Mutating a nanobody against an Hpt domain-containing protein

The starting design is a nanobody (VHH) modelled against a largely helical site on an Hpt domain-containing protein from the PVC group of bacteria. The structures are computed, and every effect described comes from a model's rating of the predicted interface, with nothing measured.

Target sequence: MVLILLSLQVMNDIKTLIESAGDDRELAVDLLELFKEQAIEGIAALSDAVQKEDSKEAVHLAHKLVGSAIACGFIDLSQELRFIETECQREVPDDIEQRLQTVSQLLERGCNEMGRVLADEKLYEKGAYN

Starting nanobody: QVQLVESGGGLVQAGGSLRLSCAASGFTFDYYVMHWYRQAPGKEREWVAAIIIRTGRTHYADSVKGRFTISRDNAKNTVYLQMNSLKPEDTAVYYCNVLSLSYYYDPVRYWGQGTQVTVSS

Predicted complex (target, then binder):
């Protein structure tokens, strides 16, 4: 019990992505690719806003990325982006570069995880996506 | 402000055709997915078709594949659903829905008010 609780992580929710795609597997694949493309561009724009010390723009971009991450079931990514959004309402946090690195890593990991489940018909049919 | 307006519904005999329109305003026609859903009386809302605006890729529910065609006119910010070989079981209120994943605009779902399609036998 304790070791299991210590290893628990926020899990992404592929069921949300599939529901956003009308329960169509192929549309879910296309939706994931569109999200990935837009999230990469949005994280770059967020990083630029941070470098320019434009905290209002950083809040705006983080807020939008939170919404799209939630809509696609990227739960851990959305939580990191929400933290950045909240902190930038006051001031850009000292560890922002590390947090942006974490954001990029969470995006890549989530895309690989969801892509694997969508590509594997046995996992998809057995409801492995939850 | 984002608005979605459906039109083109009506009464048609089985075997007939209708073309539904969904006109969108208040956002740039780029990084989103336009869906058609339908809801028959006493049933849950059912996904029908989708188009990814940026790529033009289309997807269809099995129940409409080969009979319905979704298309777009980016100049008019409008998506169409051409419905051919209509059956009484296609009777429903048809809703358009958008999911925007643009990194700059709100990634929100917007629903139209729906348009009634009635297919008589």
């Amino acid at each position: 019990m304790v070791l299991i609780l210590l290893s628990l992580q926020v899990m992404n929710d592929i069921k949300t992505l599939i529901e956003s795609a009308g329960d169509d597997r192929e549309l879910a694949v296309d939706l994931l690719e569109l999200f990935k493309e837009q999230a990469i561009e949005g994280i770059a724009a967020l990083s630029d806003a941070v470098q320019k010390e434009d905290s209002k723009e950083a809040v705006h971009l983080a807020h939008k990325l939170v919404g799209s991450a939630i809509a696609c079931g990227f739960i851990d990514l959305s939580q990191e982006l929400r933290f950045i959004e909240t902190e930038c309402q006051r001031e850009v946090p000292d560890d922002i570069e590390q947090r942006l690195q974490t954001v990029s890593q969470l995006l890549e990991r989530g895309c690989n995880e969801m892509g694997r489940v969508l590509a594997d018909e046995k996992l998809y049919e057995k409801g492995a996506y939850n | 402000q984002v608005q979605l307006v459906e039109s083109g519904g009506g009464l048609v005999q089985a075997g007939g055709s209708l073309r539904l329109s969904c006109a969108a305003s208040g956002f740039t026609f780029d990084y989103y997915v336009m869906h058609w859903y339908r809801q028959a009386p006493g049933k849950e809302r059912e996904w029908v078709a989708a188009i990814i605006i940026r790529t033009g890729r289309t997807h269809y529910a099995d129940s409409v594949k080969g009979r319905f065609t979704i298309s777009r006119d980016n100049a008019k910010n409008t998506v169409y659903l051409q419905m051919n070989s209509l059956k009484p079981e296609d009777t429903a209120v048809y809703y358009c829905n958008v999911l925007s994943l643009s990194y700059y605009y709100d990634p929100v779902r917007y629903w139209g008010q729906g348009t009634q399609v009635t297919v008589s036998s």

Numbering runs sequentially along each chain and follows no antibody scheme. The binder's framework W47 and CDR2 residues lie around target L27, while binder R54 and R57 form salt bridges with target E37 and D30. In CDR3, L99 and L101 meet a hydrophobic patch around target L31, and Y103, Y104 and D106 reach toward target Q38, L61 and K64. Each trial mutates the incumbent, the leading design at that point, and is compared with it.

1. What does I52Y do? In CDR2, I52 rests against target L27 and D30. Result: The variant ranks far worse and is dropped. Tyrosine keeps both contacts and hydrogen-bonds to the target L27 backbone, but binder Y104 loses target H60 and L61. The larger ring may shift how the whole binder sits.

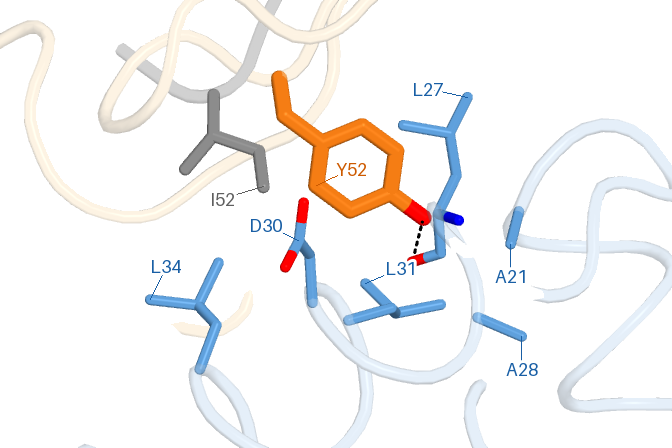
I52Y beside target L27, D30 and L31, with the old side chain gray, the new one orange and target residues blue. Only one of the repeated predictions is pictured each time, with dashes for its possible hydrogen bonds; the description keeps to bonds found in a majority of the models.

2. How does Y31D/Y104K compare? Y31 in CDR1 touches target Q38, while Y104 in CDR3 lies against target H60 and L61, with a backbone hydrogen bond to H60. Result: The pair ranks about level, so the incumbent stays. D31 hydrogen-bonds to target Q38, and K104 trades the old contacts for a backbone bond to target K64. Neither ring seems essential, though opposing effects could cancel.

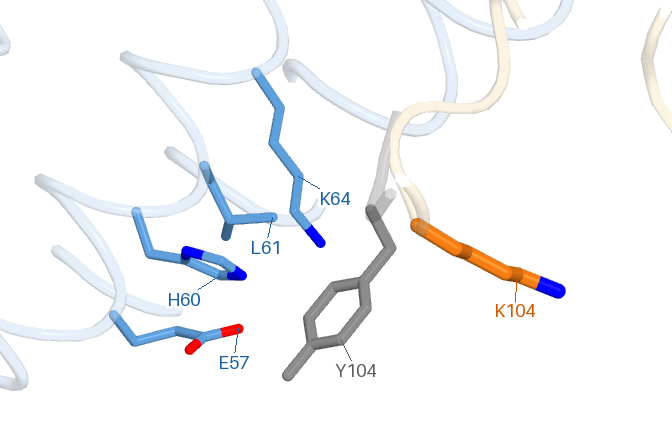
Y104K with target E57, H60, L61 and K64.

3. What about Y31N alone? The tyrosine's partner is target Q38. Result: The mutation is predicted to be harmless but brings no gain, and is not kept. Asparagine still reaches Q38, suggesting that a small polar side chain suffices for this contact.

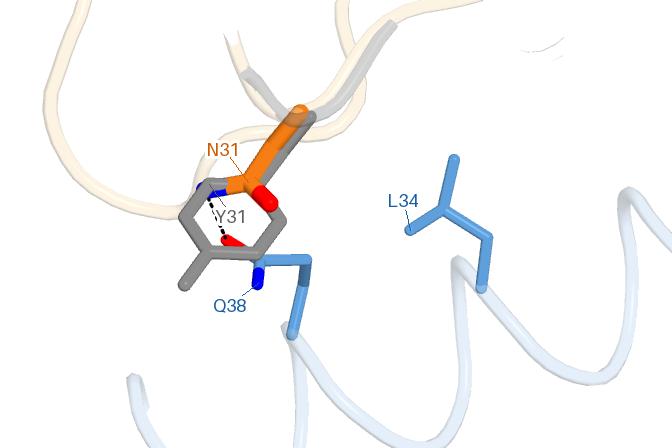
Y31N near target L34 and Q38.

4. What follows from Y32M? This CDR1 tyrosine only grazes target L34. Result: The variant ranks better and becomes the incumbent. Methionine also just grazes L34, so the benefit is probably indirect. Binder Y31 gains target E37 and a hydrogen bond to E41, and binder I52 gains target L34, while binder Y103 lets go of target Q38 and E41.

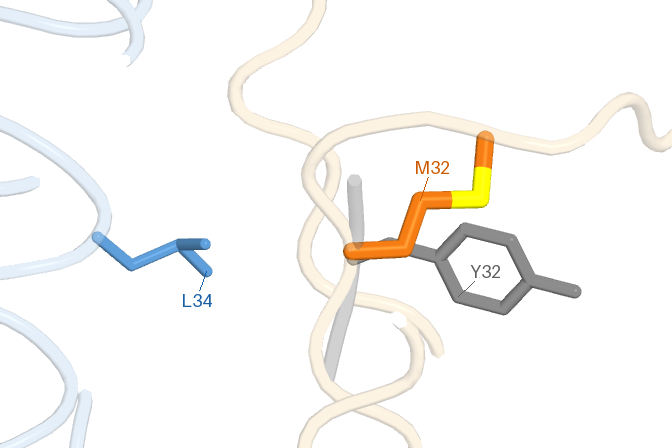
Y32M next to target L34.

5. What happens with L99P? In CDR3, L99 leans on target L31. Result: The design scores far below the incumbent and is discarded. Proline makes no lasting contact, and although binder V33 picks up target L31, binder Y31 and I52 both lose target L34. Proline probably removes useful hydrophobic contact and may also distort the loop.

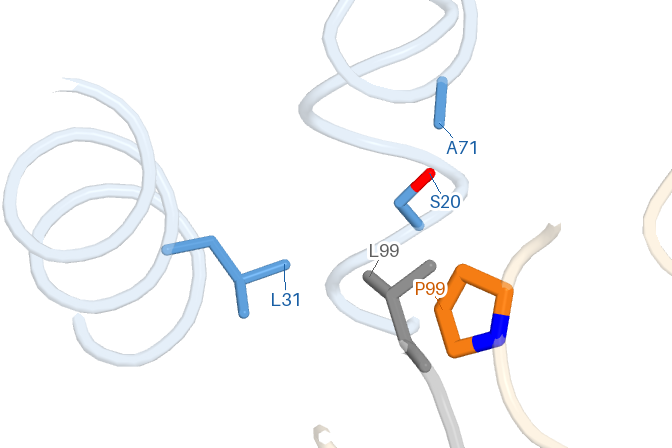
L99P with target S20, L31 and A71.

6. How does Y104D fare? In this incumbent, Y104 only brushes target K64. Result: The ranking is essentially unchanged, and the incumbent stands. Aspartate makes the same faint contact with no salt bridge, which may explain why its charge adds nothing.

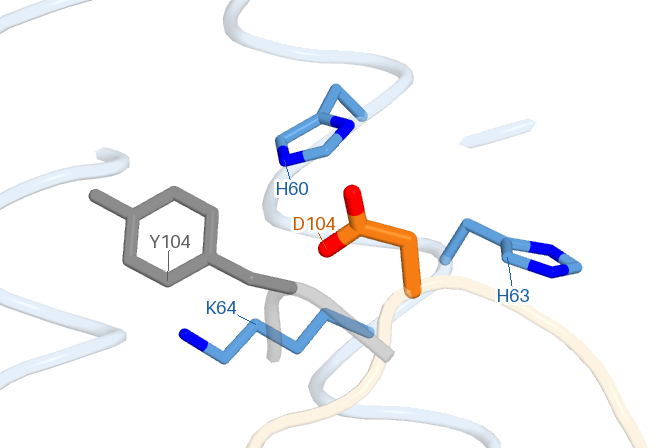
Y104D near target H60, H63 and K64, with the old binder laid onto the new pose.

7. What is the effect of L101P? L101 sits among target L34, F35, Q38, S68 and C72, and its backbone hydrogen-bonds to Q38. Result: The mutation is predicted to be harmful and is set aside. Proline touches target L31, L34 and F35 but loses Q38, S68 and C72, while binder Y31 loses target L34, E37 and E41. Shorter than leucine and lacking a backbone NH, proline probably fills this patch less well.

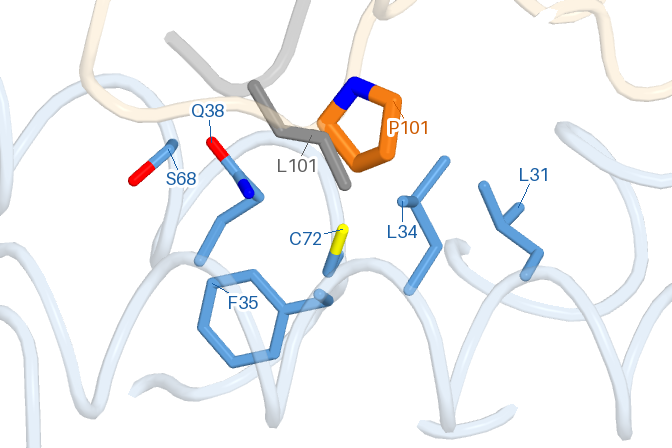
L101P among target L31, L34, F35, Q38, S68 and C72.

8. Where does I52W/Y105Q rank? I52 now contacts target L27, D30 and L34, and Y105 in CDR3 bonds to target K64 through its backbone. Result: The pair ranks far worse and is not retained. Q105 preserves the backbone bond, W52 exchanges target L34 for L31, and binder W47 loses target D24. Given trial 1, bulk at 52 is the likelier cause, although the mutations are not separated here.

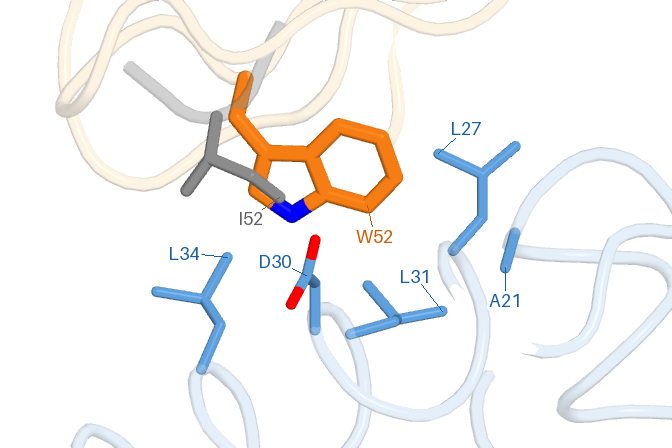
I52W beside target L27, D30, L31 and L34.

9. What does D106E change? D106 in CDR3 now lies at the fringe of target H63 and K64. Result: The variant scores level with the incumbent, which remains. Glutamate only skims H63, so the extra length seems to find no useful partner.

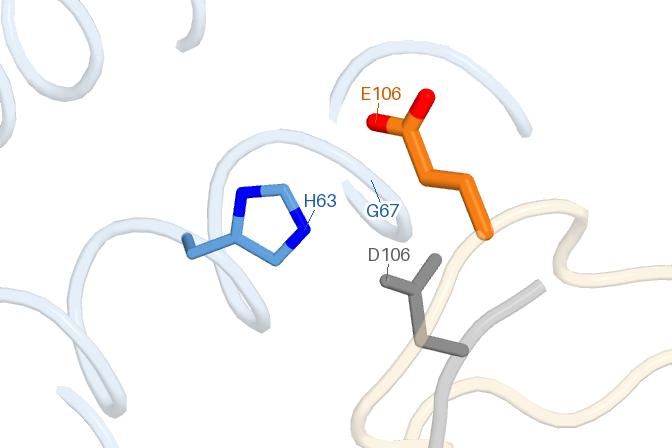
D106E near target H63 and G67, with the old binder laid onto the new pose.

10. How does Y31N behave alongside M32? Y31 now spans target L34, E37, Q38 and E41, hydrogen-bonding to E41. Result: The mutation is again predicted to be neutral and is left out. Asparagine keeps only target Q38, with a hydrogen bond, but binder Y103 regains target Q38 and E41, possibly compensating.

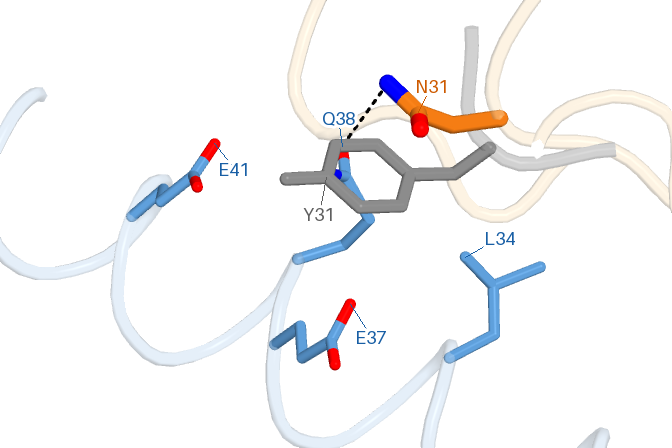
Y31N with target L34, E37, Q38 and E41.

11. And Y31F? This removes the hydroxyl from the tyrosine that bonds to target E41 and touches L34, E37 and Q38. Result: It ranks about the same, leaving the incumbent in place. Phenylalanine touches only target Q38, and binder Y103 again takes up Q38 and E41. The two binder positions appear to share this stretch of helix.

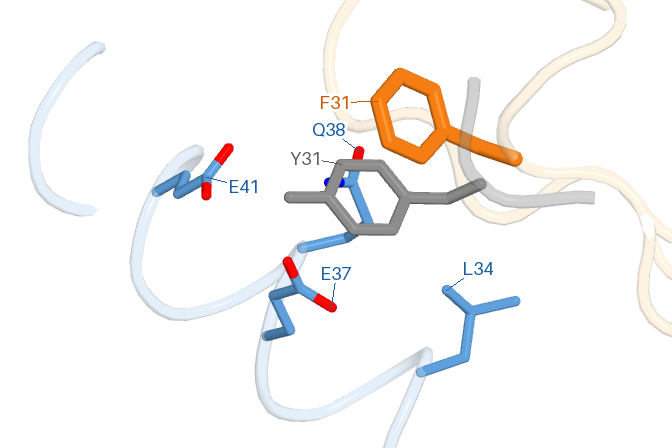
Y31F with target L34, E37, Q38 and E41.

12. What comes of L101F/Y105W? L101 occupies the patch around target L34 and F35 and bonds to Q38, while the Y105 backbone bonds to target K64. Result: The variant is expected to be a weaker binder and is dropped. F101 adds target L31 but loses the Q38 hydrogen bond, W105 keeps its backbone bond, and binder I52 loses target L34. Crowding is plausible, but either ring could be responsible.

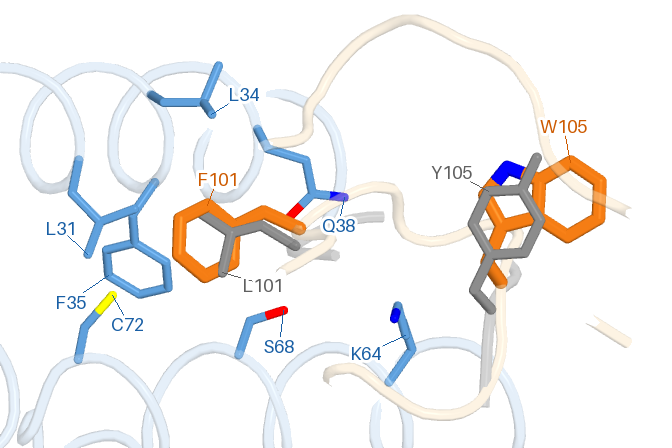
L101F/Y105W with target L31, L34, F35, Q38 and K64.

13. What does V108A do? V108 in CDR3 rests on target G67. Result: The rank hardly moves, and valine stays. Alanine has no consistent target contact, suggesting that the G67 contact contributes little.

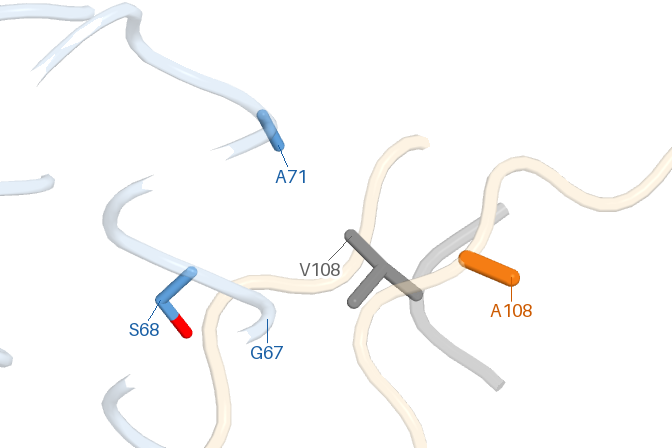
V108A near target G67, S68 and A71.

14. How does Y31W/Y105D compare? Y31 covers target L34, E37, Q38 and E41, and Y105 makes its backbone bond to target K64. Result: The pair scores above the incumbent and replaces it. W31 keeps L34, E37 and Q38 while releasing E41, D105 keeps the K64 bond, and binder Y103 gains hydrogen bonds to the backbone of target Q38 and G42. A broad ring may suit the helix face, and an acid may suit the nearby lysine, but neither mutation can be credited alone.

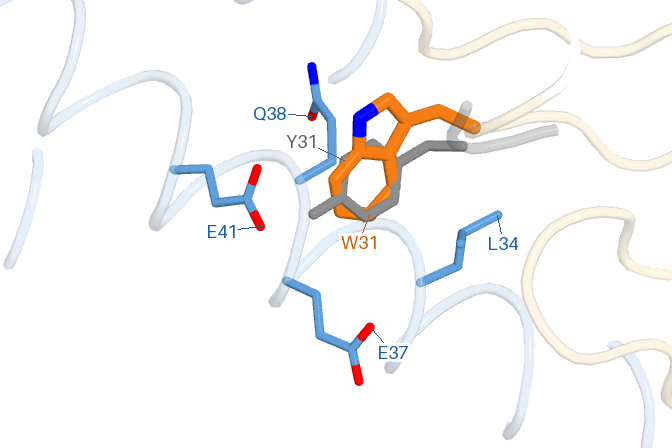
Y31W against target L34, E37, Q38 and E41.

15. What happens with H59N? In CDR2, H59 contacts target E26 and L27 and hydrogen-bonds to D30. Result: The mutation is predicted to be helpful and is carried forward. Asparagine hydrogen-bonds to the backbone of target G22 and D23 and touches D24. Binder T55 now bonds to target D30, and binder W47 moves from target D24 and L27 to D23. The small amide probably suits this target loop, where backbone groups are accessible.

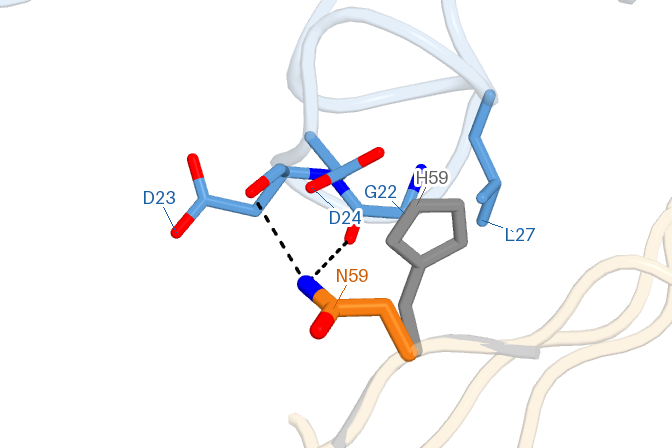
H59N with target G22, D23, D24 and L27, the old binder laid onto the new pose.

16. What is the effect of Y104A? Y104 now lies along target E57, H60 and L61, with hydrogen bonds to E57 and H60. Result: The variant ranks about level and is not adopted. Alanine keeps only a glancing contact with H60, and binder Y103 loses some contact with target Q38. The contacts do not explain why so little changes.

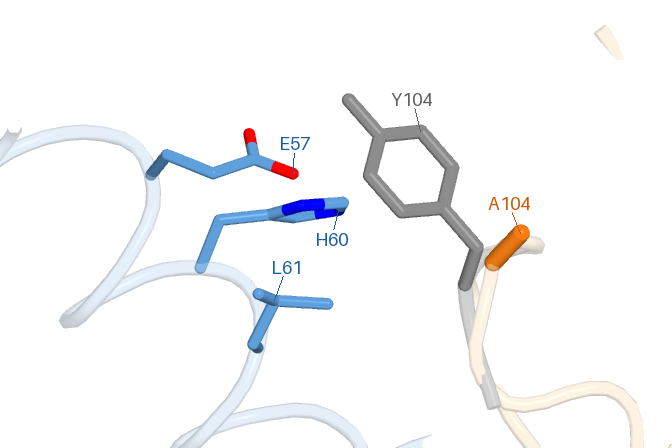
Y104A beside target E57, H60 and L61.

17. How does R57G fare? R57 in CDR2 touches target L27 and forms salt bridges with E26 and D30. Result: Predicted binding is much the same, so the incumbent holds. Glycine merely brushes L27. Surface salt bridges often yield little net benefit because water competes for the charges, which may apply here.

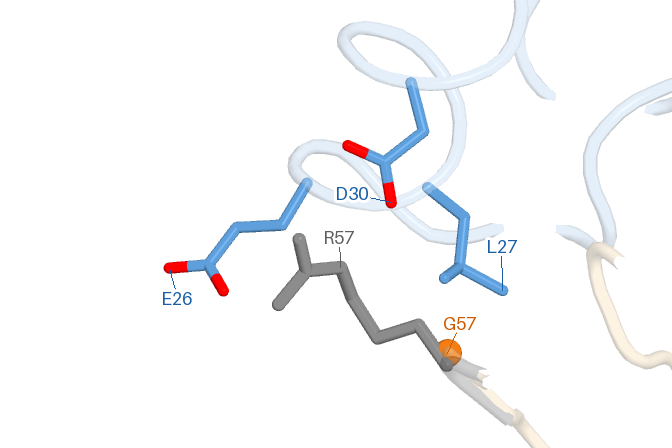
R57G near target E26, L27 and D30.

18. What follows from I52A/L101N? I52 lies against target L27 and D30, and L101 against target L31, L34 and F35. Result: The pair ranks far worse and is rejected. The model cannot place this binder reliably, so no new contacts can be read. Shrinking one hydrophobic side chain and making another polar probably undermines the central interface, though their shares are unknown.

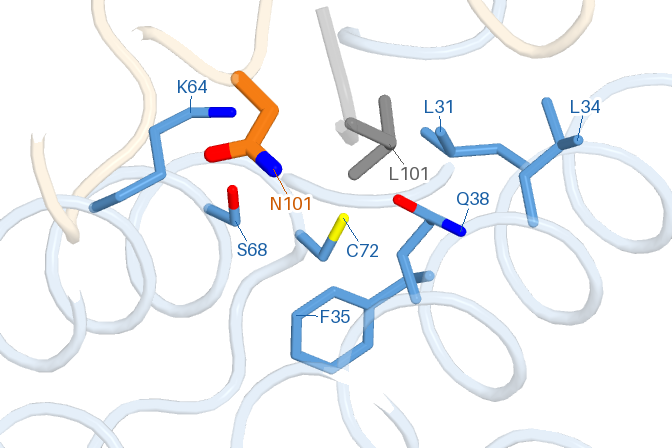
L101N near target L31, L34 and F35, with the variant laid onto the earlier design's pose.

The best design overall comes from trial 15 and carries Y31W/Y32M/H59N/Y105D. It ranks far better than the start, and its interface is predicted with confidence.

Final nanobody: QVQLVESGGGLVQAGGSLRLSCAASGFTFDWMVMHWYRQAPGKEREWVAAIIIRTGRTNYADSVKGRFTISRDNAKNTVYLQMNSLKPEDTAVYYCNVLSLSYYDDPVRYWGQGTQVTVSS

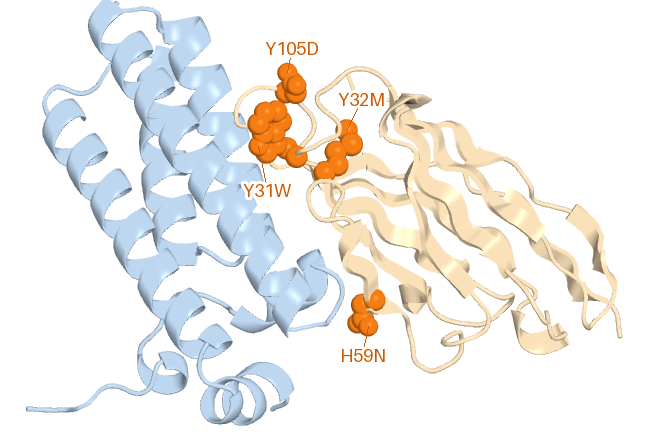
The whole final complex, with the target pale blue, the binder pale orange and the side chains that differ from the start as orange spheres.

The predictions favor medium-sized aliphatic side chains over the target's hydrophobic strip: binder I52 on target L27, L99 on L31 and A71, and L101 on L31, L34 and F35. Every variant that alters one of these binder positions ranks worse or far worse, though some carry a second mutation.

Around that core, they favor a small amide at binder 59 for the backbone of target G22 and D23, methionine at 32, and W31 together with D105. Binder Y103, against target Q38 to A45 and L61, and R54, paired with target E37, also sit in the interface, but neither is tested. Binder positions 31, 57, 104, 106 and 108 tolerate the substitutions tried, even where contacts vanish.

The predictions argue against large aromatics at binder 52, proline at 99 or 101, and stripping hydrophobic bulk from 52 and 101 together.